A tyrosine sits on one of the target's helices, the only aromatic residue in a site of aliphatic, polar and charged side chains. The target is a DksA/TraR C4-type zinc finger domain-containing protein from Verrucomicrobiota, and our binder is a nanobody. Every structure here is predicted, and every binding outcome is inferred from those structures, with nothing measured.

Here is the target, which may be one domain of the full protein: MDASQIKALKEKVQAMLKELEAELHASAGDEAVVTLDTSIGRLSRMDAMQQQQMALELKRRKEQYRLRLENALKRIDQGTYGRCGRCKGLITAERLEIQPDAVLCVRCAAPKYR

And here is the starting nanobody: EVQLVESGGGLVKPGGSLRLSCAASGFTFSLYTMAWFRQAPGKEREFVSAIAPLGLTEYADSVKGRFTISRDNAKNSLYLQMNSLRAEDTAVYYCAALFGRGDLDDMDYWGQGTLVTVSS

A model of the two together, with the target as the first chain:
């Protein structure tokens, strides 16, 4: 990728990270809301516990994505962005424009047994 | 509160067209993969189409070339343009959302659906 393409992707990643951090901040109490509503009966409590687990899993996925975006920015700054972590070949600009957190090329990311 | 509200369903003759819309609220729309699923009477819900946060699209083989998915992040809206409709396209169509990119087998949010009937 040339320098202008990397700059454009860096700006996209920074914008995505800002939006994601705002969403994580706004949703900080969502997993606790189920716990605070303890006046619900036993059967509704089972549904509430399931919803709390789903909210925690979604928060974890968002936090993992934040870390991947931060890693992409670090790789841009270090000059290693766009290299496949397995085969060391180039990750295409097209792939990085769609998935800027990619660390494997399309070939290395494909399922091994299929 | 997350809401996905589908609209645009109706009765249409074979060969006709419909455009479905899904209005989203309660989450950061630009960060989600948006998808359409459908469920015909007596059948399991099946994948129709998806569009990733940065625009990569996927289609089920049965609709490829006839349906077009699109999104407008400024309006928090998802669309499905359905052309050359067939009787087998008759189903309830659901809008769904998945954070980021991931496995379309386990969507995070679902709408209530809009009915599409293709009949003579």
């Amino acid at each position: 990728m040339d320098a202008s393409q990397i700059k454009a992707l860096k700006e996209k990643v920074q914008a995505m990270l800002k939006e994601l951090e705002a969403e994580l901040h706004a949703s900080a109490g969502d997993e606790a809301v189920v716990t605070l509503d303890t006046s619900i009966g036993r059967l509704s409590r089972m549904d509430a516990m399931q919803q709390q687990q789903m909210a925690l899993e979604l928060k974890r996925r968002k936090e993992q994505y934040r870390l991947r975006l931060e890693n992409a920015l670090k790789r841009i700054d270090q000059g290693t962005y766009g290299r496949c972590g397995r085969c060391k070949g180039l990750i295409t600009a097209e792939r990085l424009e769609i998935q800027p957190d990619a660390v494997l090329c399309v070939r290395c990311a494909a399922p091994k047994y299929r | 509160e997350v809401q996905l509200v589908e609209s645009g369903g109706g009765l249409v003759k074979p060969g006709g067209s419909l455009r479905l819309s899904c209005a989203a609220s309660g989450f950061t729309f630009s960060l989600y993969t948006m998808a359409w699923f459908r469920q015909a009477p007596g059948k399991e819900r099946e994948f129709v189409s998806a569009i990733a946060p940065l625009g990569l699209t996927e289609y089920a083989d049965s609709v490829k070339g006839r349906f077009t998915i699109s999104r407008d992040n400024a309006k928090n809206s998802l669309y499905l343009q359905m052309n050359s409709l067939r009787a087998e396209d008759t189903a309830v169509y659901y809008c769904a959302a998945l954070f980021g990119r991931g496995d379309l087998d386990d969507m995070d949010y679902w709408g209530q659906g809009t009915l599409v009937t293709v009949s003579s």

Numbering runs sequentially along each chain and follows no antibody scheme. Each design makes one change to the best so far, which we call the parent.

We begin in the binder's CDR1 with p.Leu31Val, where the leucine rests against the target's helical Glu19 and Leu20. It would seem that this change leaves predicted affinity lower than the parent's. The variant has no reliable pose, so we cannot read its contacts. Valine is hydrophobic too, but may be too short to reach the helix.

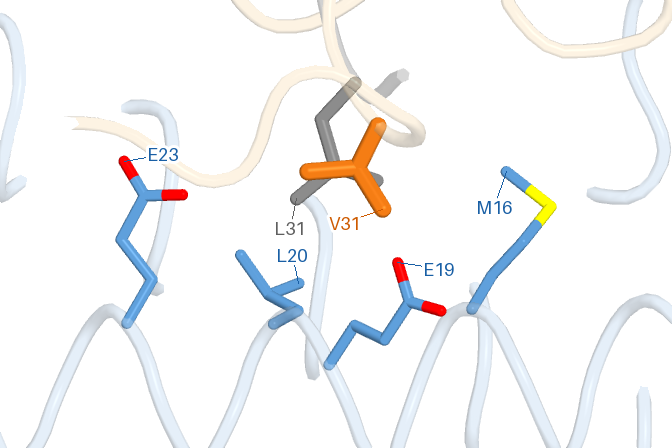
Here is p.Leu31Val, with the old side chain in gray, the new one in orange, and target Met16, Glu19, Leu20 and Glu23 in blue. Dashes in these pictures mark polar contacts in a single prediction; the description keeps to bonds found in a majority of the models.

Now to CDR3 and p.Phe99Ile. This phenylalanine nestles among target Leu20, Leu58, Arg61, Lys62 and our opening tyrosine, Tyr65. Predicted affinity for the variant goes down, and its placement becomes uncertain. A branched side chain probably cannot cover that patch as a flat ring does.

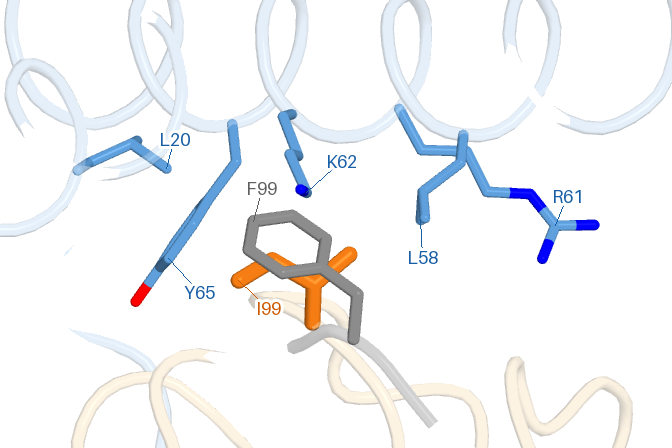
We see p.Phe99Ile among target Leu20, Leu58, Arg61, Lys62 and Tyr65.

With p.Leu31Arg, a positive charge replaces the leucine lying against target Glu19 and Leu20. The computed binding call is a loss. You might expect a salt bridge to the glutamate, but no dependable complex emerges to show one. The nonpolar contact may matter more here than matching charges.

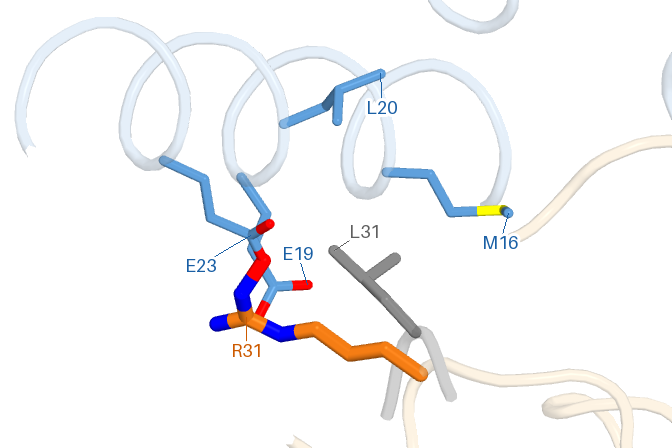
This is p.Leu31Arg beside target Met16, Glu19, Leu20 and Glu23.

In CDR3, p.Arg101Glu reverses the charge of a side chain that leans on Gln99, in a target loop. Basically, the change pushes predicted binding downward. The pose is unsettled, so we can only guess that an acid is unwelcome near a stretch of target that already carries Glu97.

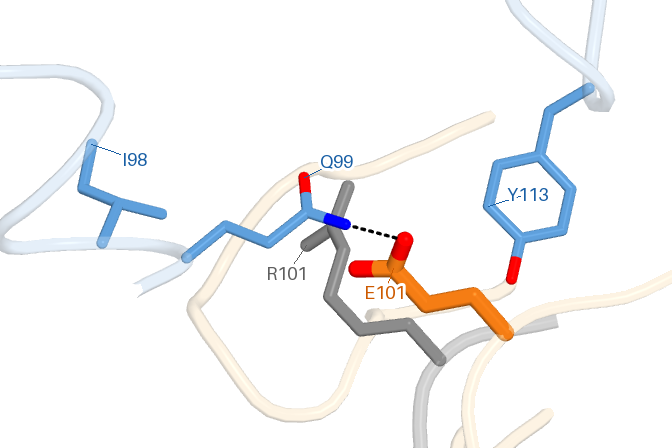
Target Ile98, Gln99 and Tyr113 are drawn with p.Arg101Glu.

Next we try p.Phe99Trp, enlarging the ring that sits among target Leu20, Leu58, Arg61, Lys62 and Tyr65. Binding drops, according to the model, and no trustworthy arrangement appears. Taken with the isoleucine result, this suggests a space suited to phenylalanine's size and shape, where being hydrophobic or aromatic is not enough.

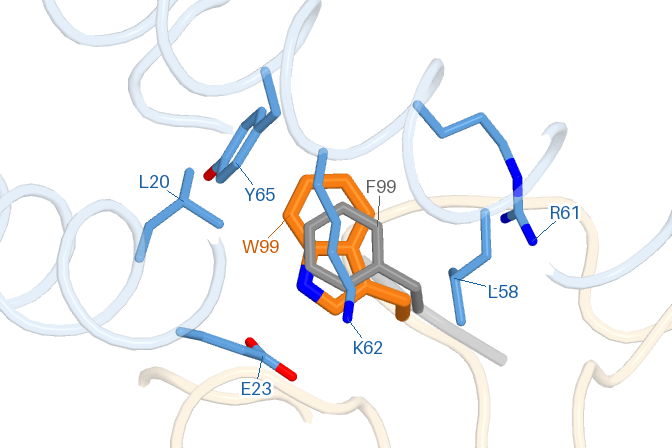
Here p.Phe99Trp appears with target Leu20, Glu23, Leu58, Arg61, Lys62 and Tyr65.

Back in CDR1, p.Tyr32Thr removes a ring that only grazes target Glu23, Leu58 and Lys62. The prediction places this design below the parent, without a clear pose. Such light contacts hardly explain the loss, though the ring may help support the binder's own loops.

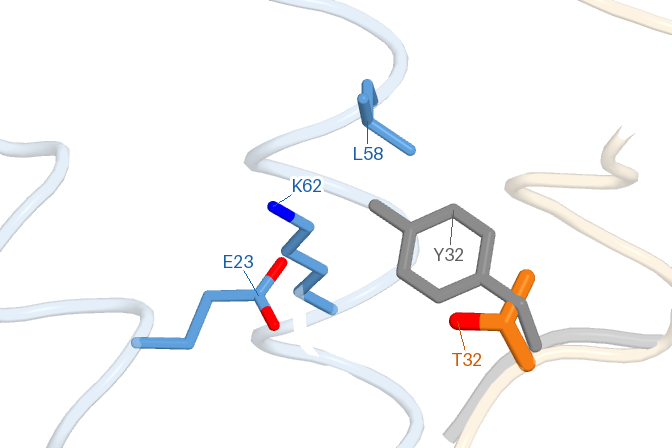
The p.Tyr32Thr variant is laid onto the parent's pose, by target Glu23, Leu58 and Lys62.

Over in CDR2, p.Leu54Lys replaces a leucine touching both Met16 on a target helix and Pro100 on a target loop. It would seem that this leaves computed affinity lower. We get no firm placement, and a plausible reason is the cost of putting a charge between nonpolar neighbors.

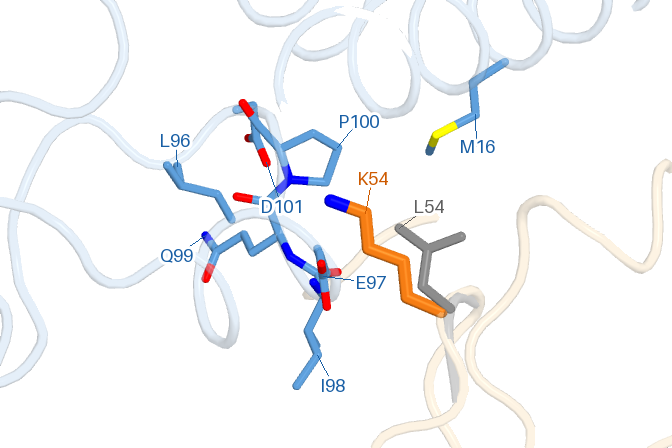
Overlaid on the parent's pose, p.Leu54Lys is shown with target Met16 and the stretch from Leu96 to Asp101.

The change p.Asp105Asn neutralizes a CDR3 residue that has no consistent contact with the target. Predicted affinity stays about the same. The asparagine makes no lasting contact either, which probably explains the indifference. The starting sequence remains our parent.

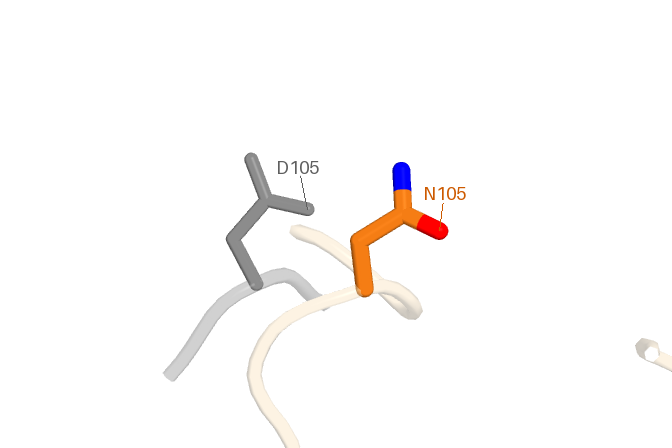
This is p.Asp105Asn, with no target residue near enough to draw.

Consider p.Leu31Tyr, which puts a ring and a hydroxyl where leucine meets target Glu19 and Leu20. The model's binding call is a loss. The variant finds no convincing pose, perhaps because a long, rigid side chain crowds the helix.

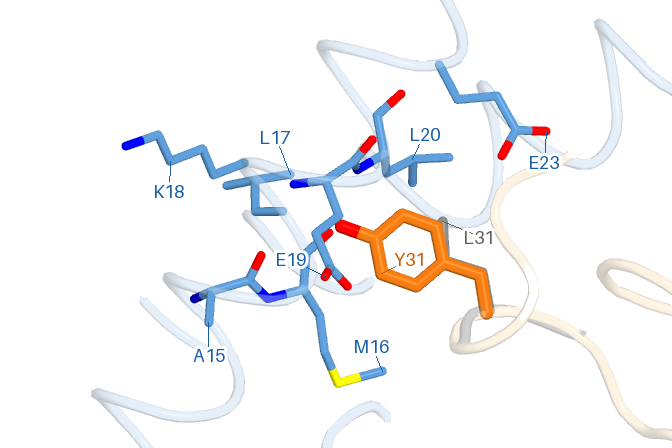
We see p.Leu31Tyr superimposed on the parent's pose, with target Ala15 through Leu20 and Glu23.

Then p.Leu31Phe offers the same target residues, Glu19 and Leu20, a ring without the hydroxyl. Basically, this pushes modelled binding downward, and the pose is again in doubt. Smaller, charged and aromatic replacements all trail leucine, so its particular shape seems to be what fits.

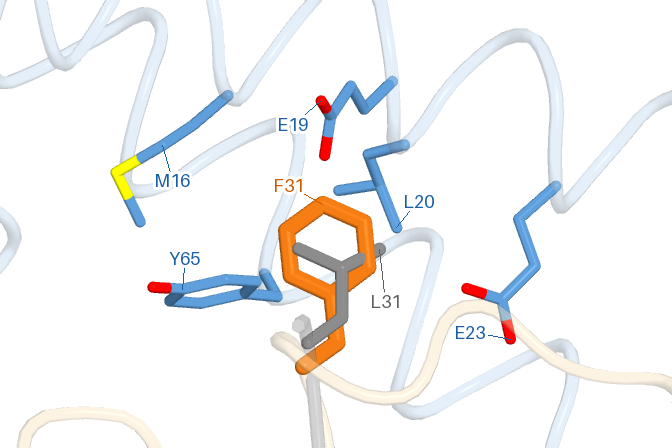
Here is p.Leu31Phe with target Met16, Glu19, Leu20, Glu23 and Tyr65.

In CDR2 we try p.Leu56Ser, exchanging a leucine that lies against target Ile98 for a small polar residue. Binding rises, according to the model, and this design becomes the parent. The serine still touches Ile98 and shows no new hydrogen bond, so the contacts leave the gain unexplained. Less bulk may simply let the loop settle more comfortably.

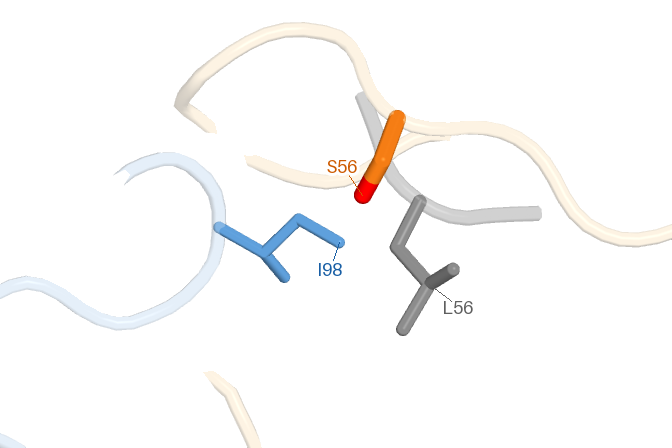
The change p.Leu56Ser is shown next to target Ile98.

Keeping that serine, we make p.Tyr109Leu in CDR3, where the tyrosine just brushes target Leu58. The prediction puts this design far below the parent, with no reliable pose. That faint contact cannot readily account for so large a loss, and the ring may instead be holding CDR3 in shape.

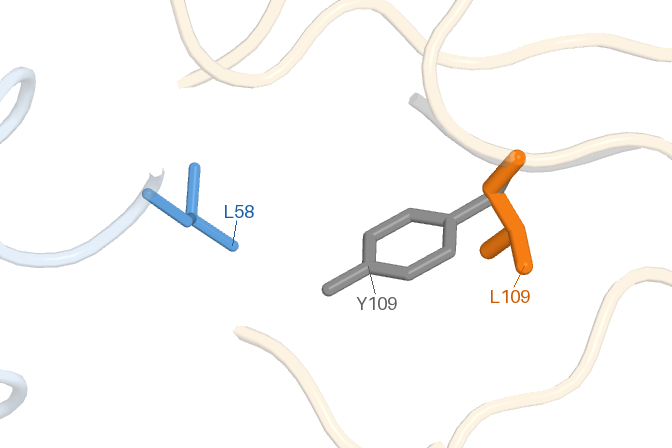
Laid onto the parent's pose, p.Tyr109Leu appears with target Leu58.

With p.Tyr32Glu, an acid replaces the CDR1 ring that skims target Glu23, Leu58 and Lys62. It would seem that expected affinity ends up far lower, and the binder cannot be placed with any assurance. Repulsion from target Glu23 could contribute, but threonine also loses here, so the missing ring is the likelier common cause.

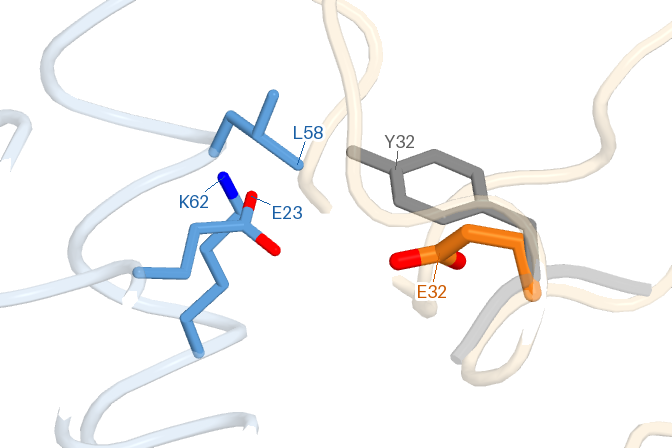
Target Glu23, Leu58 and Lys62 accompany p.Tyr32Glu, overlaid on the parent's pose.

Now p.Ala52Tyr puts a large ring in CDR2, where the alanine makes no regular contact with the target. Predicted affinity goes up sharply, and we carry the change forward with Ser56. The tyrosine lies against target Ile98. Elsewhere, binder Leu54 picks up target Glu97, and the backbone of binder Phe99 forms a hydrogen bond to target Arg61. The ring probably fills empty space beside the isoleucine and helps the wider interface seat itself.

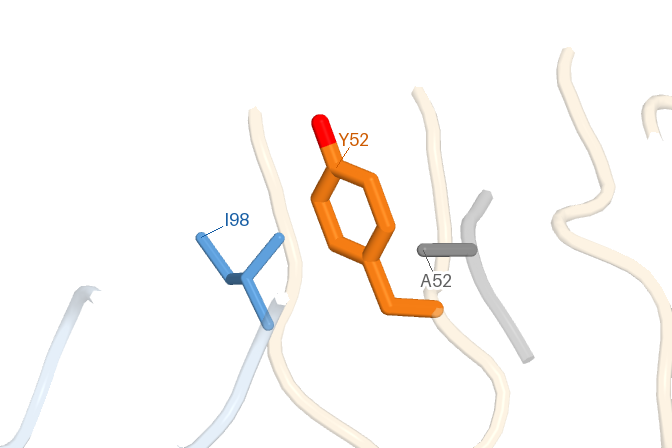
We see p.Ala52Tyr alongside target Ile98.

On that background, p.Arg101Ser shortens the CDR3 side chain that leans on target Gln99 and removes its charge. The computed binding call is a gain, giving us a new parent. The serine contacts target Ile98 and hydrogen bonds to its backbone. A short, neutral donor seems to suit this spot better than a long, charged residue. That would also fit the loss with glutamate, though that change has a different parent.

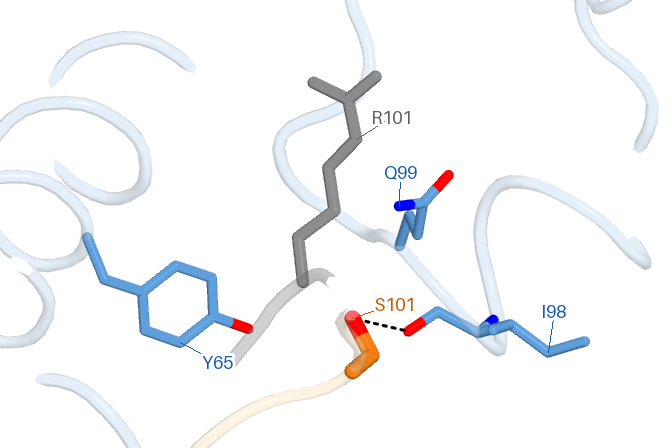
Here p.Arg101Ser is drawn with target Tyr65, Ile98 and Gln99.

With p.Tyr52Asp, we swap the ring resting on target Ile98 for a short acid. Basically, this pushes predicted binding steeply downward. No credible pose remains, presumably because aspartate gives up the broad contact and brings a charge to a nonpolar side chain. The tyrosine stays.

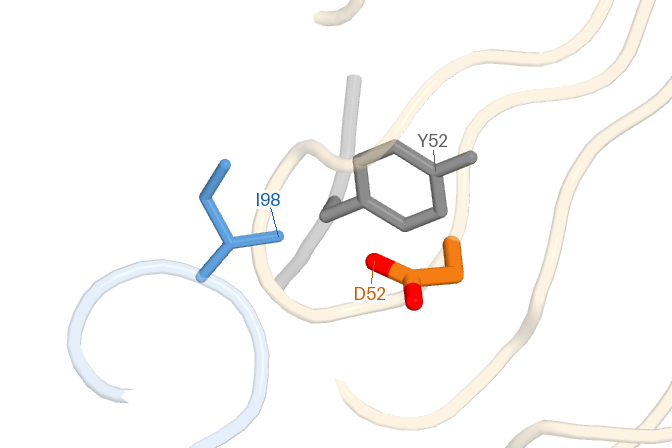
This view shows p.Tyr52Asp and target Ile98.

In CDR1 we try p.Thr28Gln, where the threonine hydrogen bonds to target Glu23. Binding drops, according to the model. The glutamine only grazes target Glu19 and Glu23, and the hydrogen bond is gone. Its longer, more flexible side chain probably fails to hold a donor where threonine holds its hydroxyl.

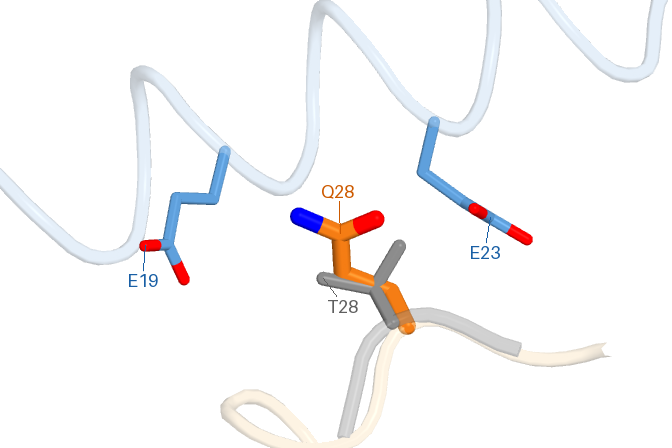
The change p.Thr28Gln appears beside target Glu19 and Glu23.

So the best design overall carries p.Ala52Tyr, p.Leu56Ser and p.Arg101Ser. It is predicted to bind far better than the start, and its interface is modelled with confidence.

Here is its sequence: EVQLVESGGGLVKPGGSLRLSCAASGFTFSLYTMAWFRQAPGKEREFVSAIYPLGSTEYADSVKGRFTISRDNAKNSLYLQMNSLRAEDTAVYYCAALFGSGDLDDMDYWGQGTLVTVSS

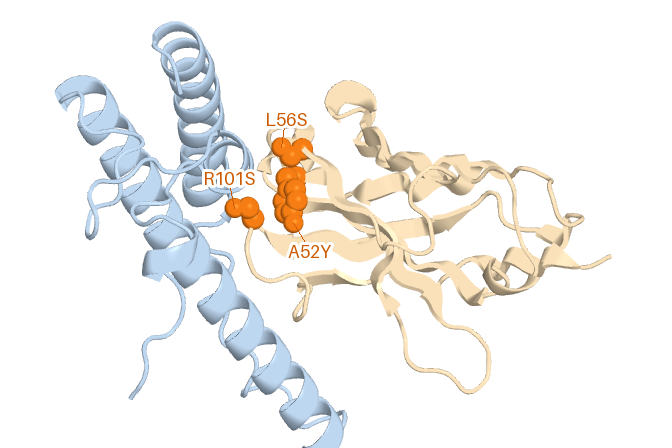
The whole final complex has the target in pale blue, the binder in pale orange, and the side chains that differ from the start as orange spheres.

What, then, does this target want from a binder? Along its helices, the predictions favor closely fitted hydrophobic side chains. Binder Phe99 sits among target Leu20, Leu58, Lys62 and Tyr65, while binder Leu31 meets target Met16, Glu19 and Leu20. Binder Leu54 spans from target Lys12 and Met16 to Glu97 and Pro100. Polar contacts accompany these: binder Thr28 and Ser30 hydrogen bond to target Glu23 and Glu19 respectively, and binder Asp108 forms a salt bridge with target Arg61. Of those polar positions, only the threonine is tested by a change.

Around target Ile98, the predictions favor a tyrosine at binder position 52 and small serines at 56 and 101, the latter reaching the target's backbone. They also favor keeping binder Tyr32 and Tyr109, however little those rings touch the target. They argue against resizing binder Leu31 or Phe99, lengthening Thr28, or placing the charges we have seen at binder positions 31, 32, 52, 54 and 101. For all the charged residues on this site, the predicted preference is mostly for neutral side chains that fit it closely.